# Mutating a minibinder against ArsD

The target was ArsD, the trans-acting repressor of the arsenical resistance operon, from Bacillota. The sequence used may represent one domain of the protein.

Target sequence: MSKVEIYEPAMCCSTGVCGPGVDQELLRVATFLNELEGEGRKIIRYNLSSDPMAFVTNKEVNDIIANEGTEALPITVVDGEVRQKGTYPSNANFAEWAGMTREDIIKMVQKSQNTSSTGGCSCGGSGCC

Starting binder, 63 residues: GDIIEYFLEELDMYLYADAENKRIGKRYKDEEEVKWYPIPEELAENIEEVLESFYNIMKLQNQ

The two are predicted to dock like this:
Amino acid sequence: MSKVEIYEPAMCCSTGVCGPGVDQELLRVATFLNELEGEGRKIIRYNLSSDPMAFVTNKEVNDIIANEGTEALPITVVDGEVRQKGTYPSNANFAEWAGMTREDIIKMVQKSQNTSSTGGCSCGGSGCC
Amino acid sequence: GDIIEYFLEELDMYLYADAENKRIGKRYKDEEEVKWYPIPEELAENIEEVLESFYNIMKLQNQ
Repeated sequence: MSKVEIYEPAMCCSTGVCGPGVDQELLRVATFLNELEGEGRKIIRYNLSSDPMAFVTNKEVNDIIANEGTEALPITVVDGEVRQKGTYPSNANFAEWAGMTREDIIKMVQKSQNTSSTGGCSCGGSGCC
Repeated sequence: GDIIEYFLEELDMYLYADAENKRIGKRYKDEEEVKWYPIPEELAENIEEVLESFYNIMKLQNQ
């Protein structure tokens, strides 16, 4: 797979679930990247608050945010090349850069759907569980 | 090798660049020790640019 790194603005949490509202875009990204990691395909996320050295050591990313401000974040870098800025990539982009074939994606979706509930809760159409 | 020093007035913080030991550092004015961060060898060849990048991030991180 390609080396994929996302440089993100300072934020309270990367999942989008922190406070009264849910950031649907962050939730999508966190969910999909977690699924890719379960398939052994890790995409790295750097946060401006917790990972400042990642922003220091990437000159192109640093120059962009120094000139355009933190509004240019998120910035996605693929194999050392900036591919997207200002918005998060689509799940299709993530899958492509992760080196997922169509068969790999189908298997990942099927595996996610086939994750059995091992808790033994069985609801016959009523509000059990 | 000479260590380059900058003072970031907004944060009362000294920034350091040490090309010989391939590291950058920071120290708040009231602290005794420099906190050092190693940098890749290829970046150390142009340590002044790395120091500028460090300066940018320290300012942006605290906005």

The site comprised the target's loop residues Leu48 and Ser49 and a helical surface running from Pro52 to Thr70. The starting binder met it mainly through its second helix, with further contacts from its first helix and two strands. Each design was made from, and compared with, the best so far, called the baseline. All structures and binding effects were computed rather than measured, and may be mistaken.

## 1. I57S

Ile57, in the binder's second helix, lay against the target's Leu48, Pro52, Phe55 and Val56. With serine there, predicted binding was much weaker. No reliable binding position emerged, probably because a small polar side chain could not cover this hydrophobic patch.

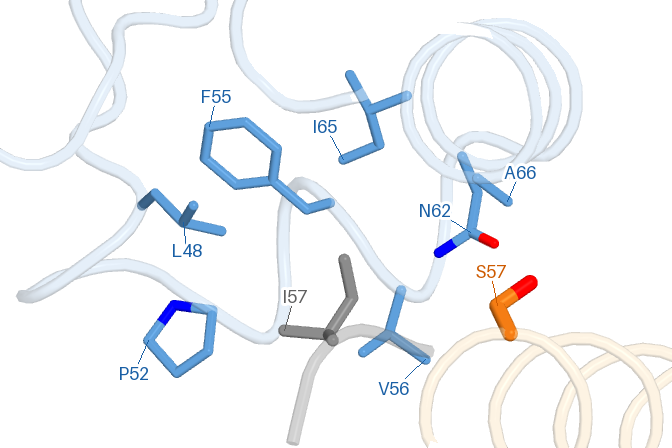
I57S is overlaid on the baseline pose, with the old side chain gray, the new one orange and target residues, including Leu48, Pro52, Phe55 and Val56, blue. In every panel, a dashed line is a polar contact in that particular model; the description keeps to bonds found in a majority of the models.

## 2. L43E/Q61I

Leu43, in the binder's first helix, touched target Thr57, while Gln61 in its second helix hydrogen-bonded to the backbone of target Ser49. The modelled interface deteriorated sharply.

Glu43 only grazed Thr57, and Ile61 rested on target Leu48 without the hydrogen bond. Binder Tyr37, Ile39 and Pro40 gained contacts, but binder Ser53 and Asn56 lost their hydrogen bonds to target Asn62. The polar losses may have outweighed the added packing, though neither mutation could be blamed alone.

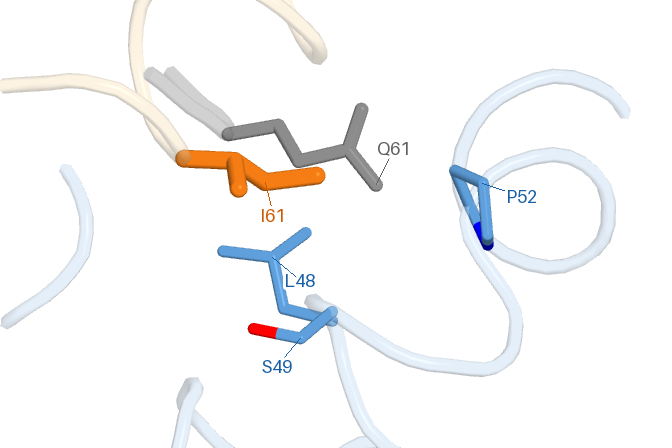
Q61I is shown with target Leu48, Ser49 and Pro52.

## 3. I39V/L43F

The binder's loop residue Ile39 made marginal contact with target Met53, and its Leu43 sat against target Thr57. Mutating both gave weaker predicted binding.

Val39 and Phe43 kept much the same contacts, and packing was added elsewhere on target Pro52 and Thr57. However, the hydrogen bonds to target Asn62 disappeared again, a plausible cause of the decline.

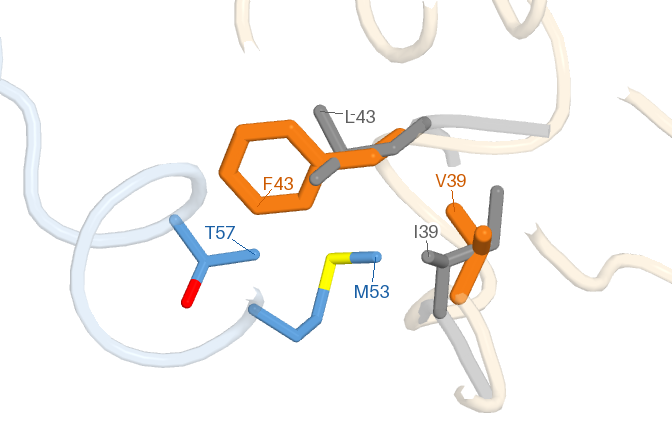
I39V/L43F appears beside target Met53 and Thr57, with the old binder overlaid on the new pose.

## 4. K35E/Q61I

Lys35, on the binder's fourth strand, had no consistent target contact, whereas its Gln61 bonded to the backbone of target Ser49. Predicted binding became far weaker.

Glu35 likewise found no steady partner. Ile61 contacted target Leu48 and Pro52, while binder Asn56 let go of target Asn62 and Ala66. Two poor results involving Q61I cast suspicion on isoleucine, whose branching near the backbone is less suited to helices, but that mutation was never tested alone.

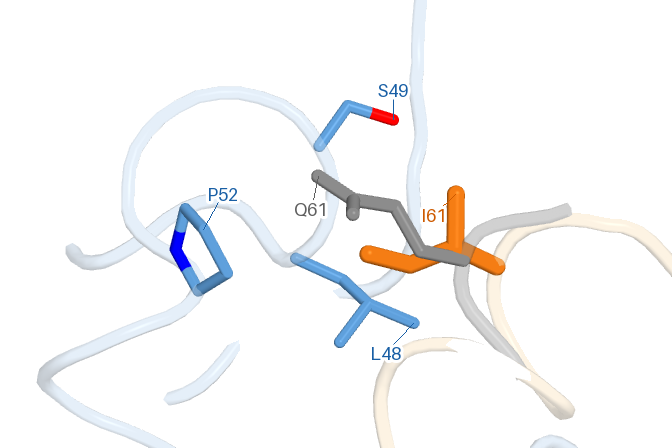
Target Leu48, Ser49 and Pro52 are drawn around Q61I.

## 5. F54Q

Phe54, in the binder's second helix, leaned on target Val56. Glutamine made the modelled interface deteriorate severely, and the binder could no longer be placed with confidence. The aromatic ring probably supplied nonpolar packing that an amide could not, and may also have supported the binder's fold.

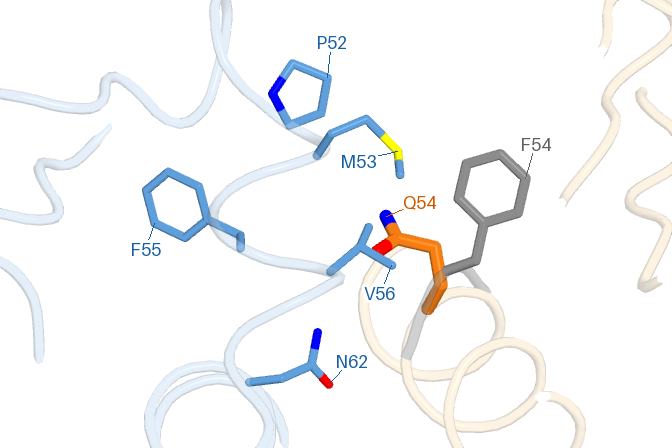
F54Q is superimposed on the baseline pose near target Pro52, Met53, Phe55, Val56 and Asn62.

## 6. F7Y

Phe7, on the binder's first strand, had no regular partner on the target. Predicted binding was essentially unchanged, and the mutation was not kept. Tyr7 made no steady contact either, so its added hydroxyl presumably had little to offer the interface.

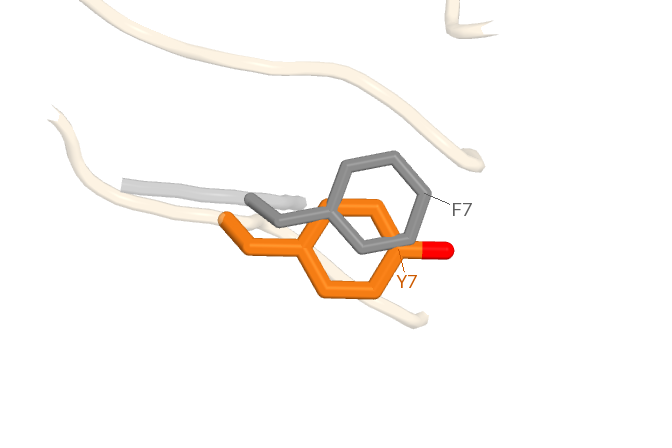
F7Y is shown with no target residue close enough to draw.

## 7. L43V

Binder Leu43, which contacted target Thr57, was shortened to valine. The result was much weaker predicted binding, with no dependable arrangement of the complex. Valine's shape or lower helix preference may have disturbed the first helix, although the contact with Thr57 hardly explained so large an effect.

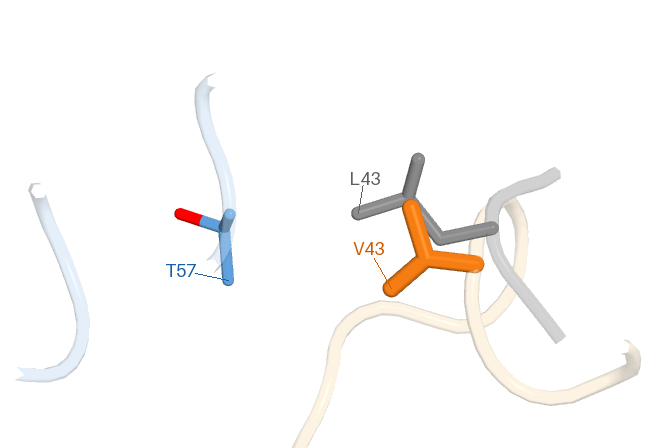
L43V is shown beside target Thr57.

## 8. L60W/Q61Y

Near the end of the binder's second helix, Leu60 touched target Ile65 and Thr70, and Gln61 bonded to the backbone of target Ser49. With both made aromatic, the modelled interface deteriorated greatly. The binder's placement became uncertain. The rings may have been too bulky here, but their separate effects were unknown.

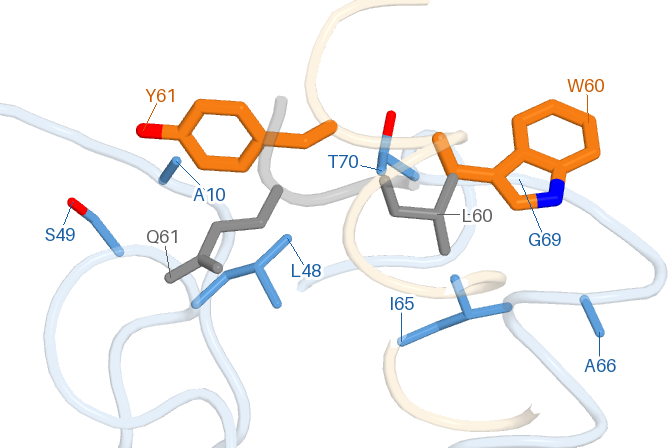
L60W/Q61Y appears with target residues including Leu48, Ser49, Ile65 and Thr70.

## 9. L43D/I57Q

Binder Leu43 met target Thr57, and binder Ile57 covered the target's Leu48, Pro52, Phe55 and Val56. Predicted binding was weaker with these polar replacements.

Asp43 still reached Thr57, but Gln57 only skimmed the hydrophobic patch. Binder Ser53 lost its hold on target Val56 and Asn62, while other residues gained packing on target Pro52 and Met53. Poorer coverage of the patch was a likely cost. The contacts did not explain why this pair did less harm than I57S or L43V alone.

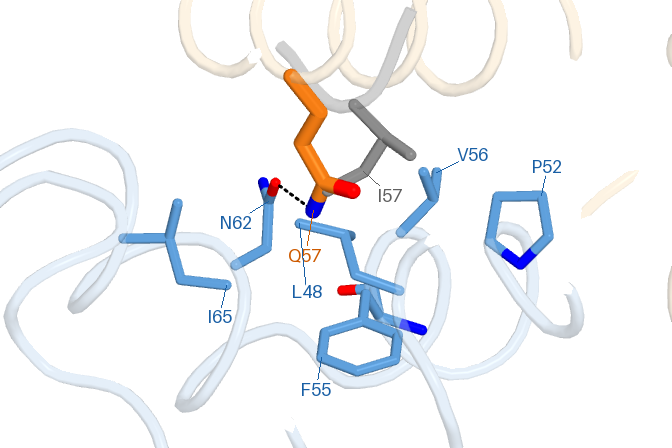
I57Q is shown among target Leu48, Pro52, Phe55, Val56, Asn62 and Ile65.

## 10. Y37E

From the binder's fourth strand, Tyr37 pressed against target Met53. Glutamate left predicted binding far weaker, and no well-defined complex was obtained. Methionine generally packs well against aromatic rings, so a charged carboxylate was probably a poor substitute.

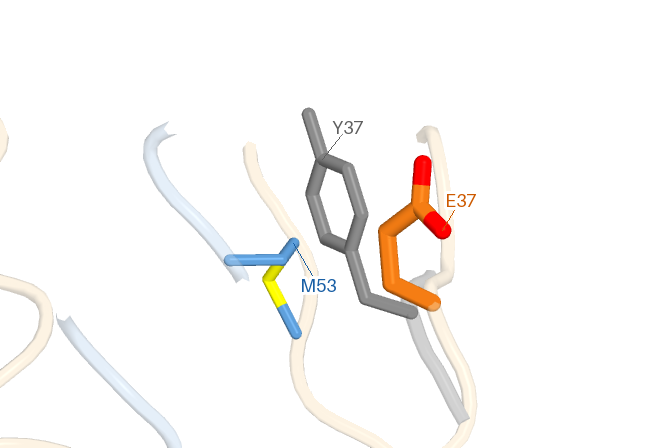
Y37E is drawn next to target Met53.

## 11. S53L/L60K

Ser53, in the binder's second helix, touched target Val56 and Asn62 and hydrogen-bonded through its backbone to the latter. Binder Leu60 lay on target Ile65 and Thr70. A large deterioration of the modelled interface followed, leaving no trustworthy binding position. Leucine may have crowded a close approach, or lysine may have brought charge against a nonpolar surface.

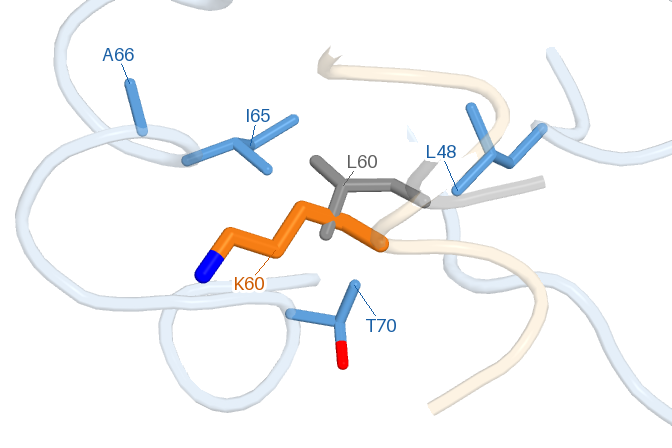
L60K is shown with target Leu48, Ile65, Ala66 and Thr70.

## 12. L60V

Binder Leu60, in contact with target Ile65 and Thr70, was shortened to valine. Predicted binding was stronger, and this design became the baseline. Val60 kept both partners, so the contacts alone did not account for the gain. A more compact hydrophobic side chain may have let the helix settle more comfortably.

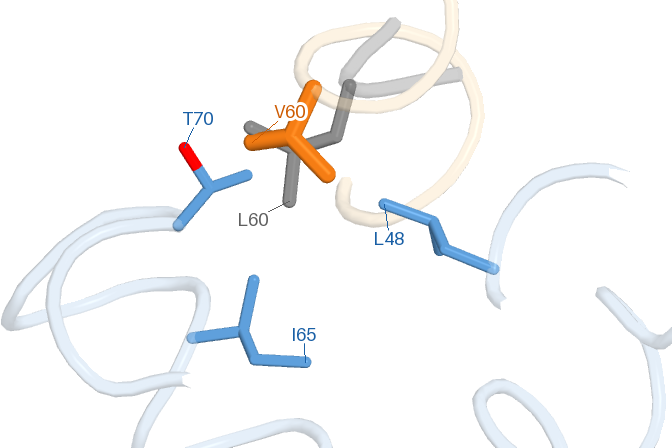
L60V is shown with target Leu48, Ile65 and Thr70.

## 13. I24V/Q61L

Ile24, on the binder's third strand, touched target Met53. In the new baseline, binder Gln61 hydrogen-bonded to the backbones of target Leu48 and Ser49. The modelled interface improved, and both mutations were carried forward with L60V.

Val24 stayed on Met53, which binder Phe54 now also reached, and Leu61 exchanged the hydrogen bonds for packing against Leu48. Unlike the Q61I designs, this one preserved the bonding to target Asn62. Leucine may have offered nonpolar contact while suiting the helix better than isoleucine, though the gain could also have come from I24V.

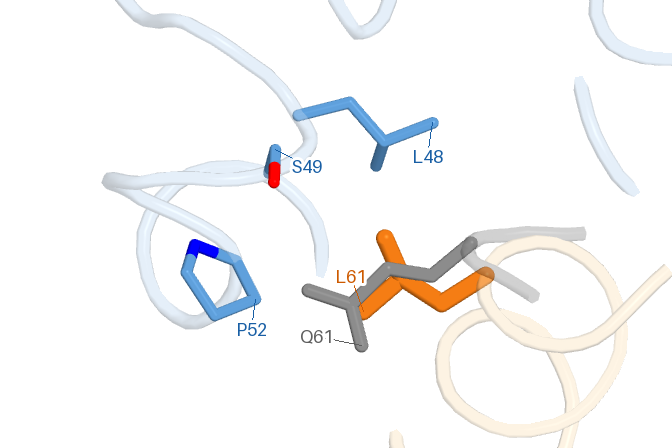
Q61L appears beside target Leu48, Ser49 and Pro52.

## 14. E49K/V50I

In the baseline's second helix, Glu49 and Val50 only brushed target Lys59 and Val56, respectively. The pair of mutations gave weaker predicted binding and was dropped. Both new side chains remained just as peripheral, leaving no clear explanation in the contacts. Repulsion between binder Lys49 and target Lys59 was one possibility.

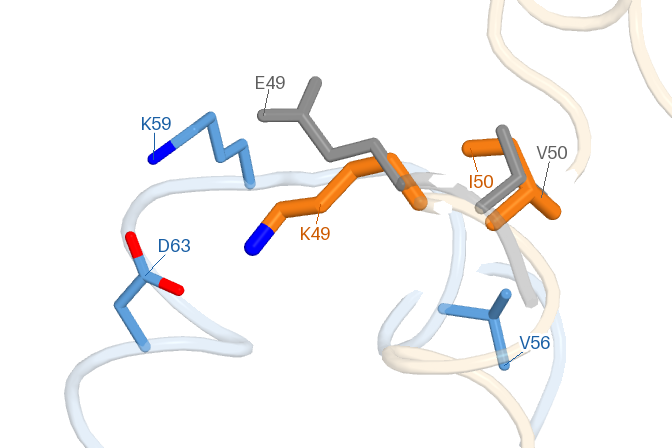
E49K/V50I is shown with target Val56, Lys59 and Asp63.

## 15. S53T

Binder Ser53 sat against target Val56 and Asn62, with its backbone bonded to Asn62. On the addition of threonine's methyl group, the modelled interface deteriorated sharply.

The binder shifted. Thr53 reached target Ile65 and formed hydrogen bonds to target Asn62 and the backbone of Ala66, while binder Val24, Lys26 and Ile39 gained contacts. However, binder Leu43 left target Thr57, and binder Asn56 lost Asn62 and Ala66. The extra bulk apparently displaced the helix, at a cost the new contacts did not repay.

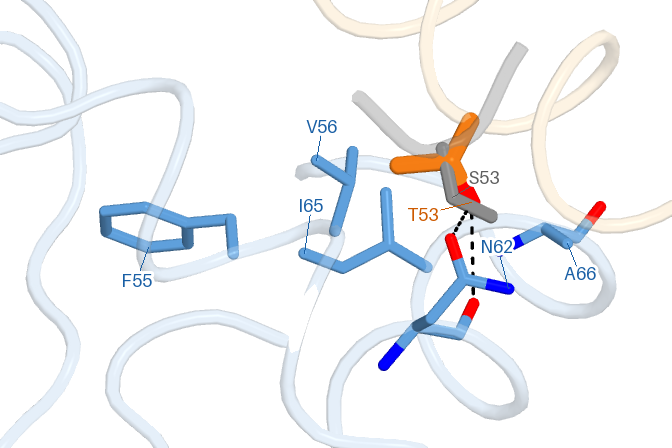
S53T is shown near target Phe55, Val56, Asn62, Ile65 and Ala66, with the old binder overlaid on the new pose.

## 16. V60G

Binder Val60 rested on target Ile65 and Thr70. Removing its side chain made predicted binding much weaker, and the binder's position could not be reliably assigned. Glycine probably both removed useful packing and loosened the helix, suggesting a limit to the benefit of shrinking this residue.

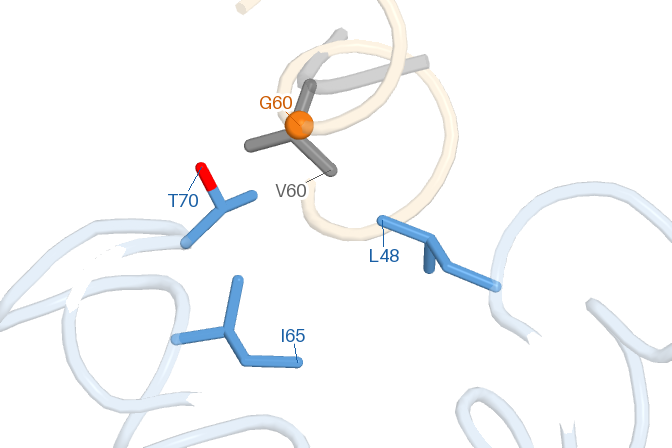
V60G is drawn with target Leu48, Ile65 and Thr70.

## The final design and what the target favored

The best was design 13, which carried I24V/L60V/Q61L. Its interface was confidently modelled, and its predicted binding was far stronger than that of the starting binder.

Final sequence: GDIIEYFLEELDMYLYADAENKRVGKRYKDEEEVKWYPIPEELAENIEEVLESFYNIMKVLNQ

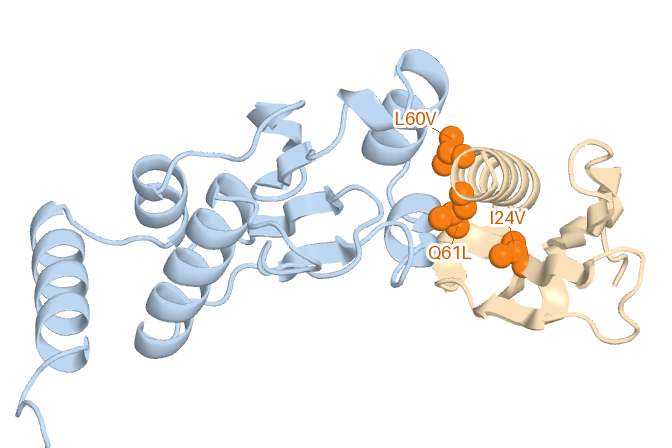
The final complex shows the target in pale blue and the binder in pale orange, with side chains that differ from the start as orange spheres.

The predictions favored a binder helix with a closely fitted hydrophobic face: Ile57 on the target's Leu48, Pro52, Phe55 and Val56, aromatic Phe54 on target Met53 and Val56, and compact Val60 on target Ile65 and Thr70. Binder Leu61 on target Leu48 was favored together with Val24. Outside that helix, the preferred binder residues were aromatic Tyr37 against target Met53 and Leu43 against target Thr57.

They also favored keeping the binder's small Ser53 and polar Asn56 bonded to target Asn62, since designs that gained packing while losing those bonds had weaker predicted binding. In the binder, they argued against polar replacements at 37, 54 and 57, extra bulk at 53, replacing Leu43, and glycine at 60. Tryptophan or lysine at 60 and isoleucine or tyrosine at 61 also looked unfavorable, although that evidence came only from paired mutations.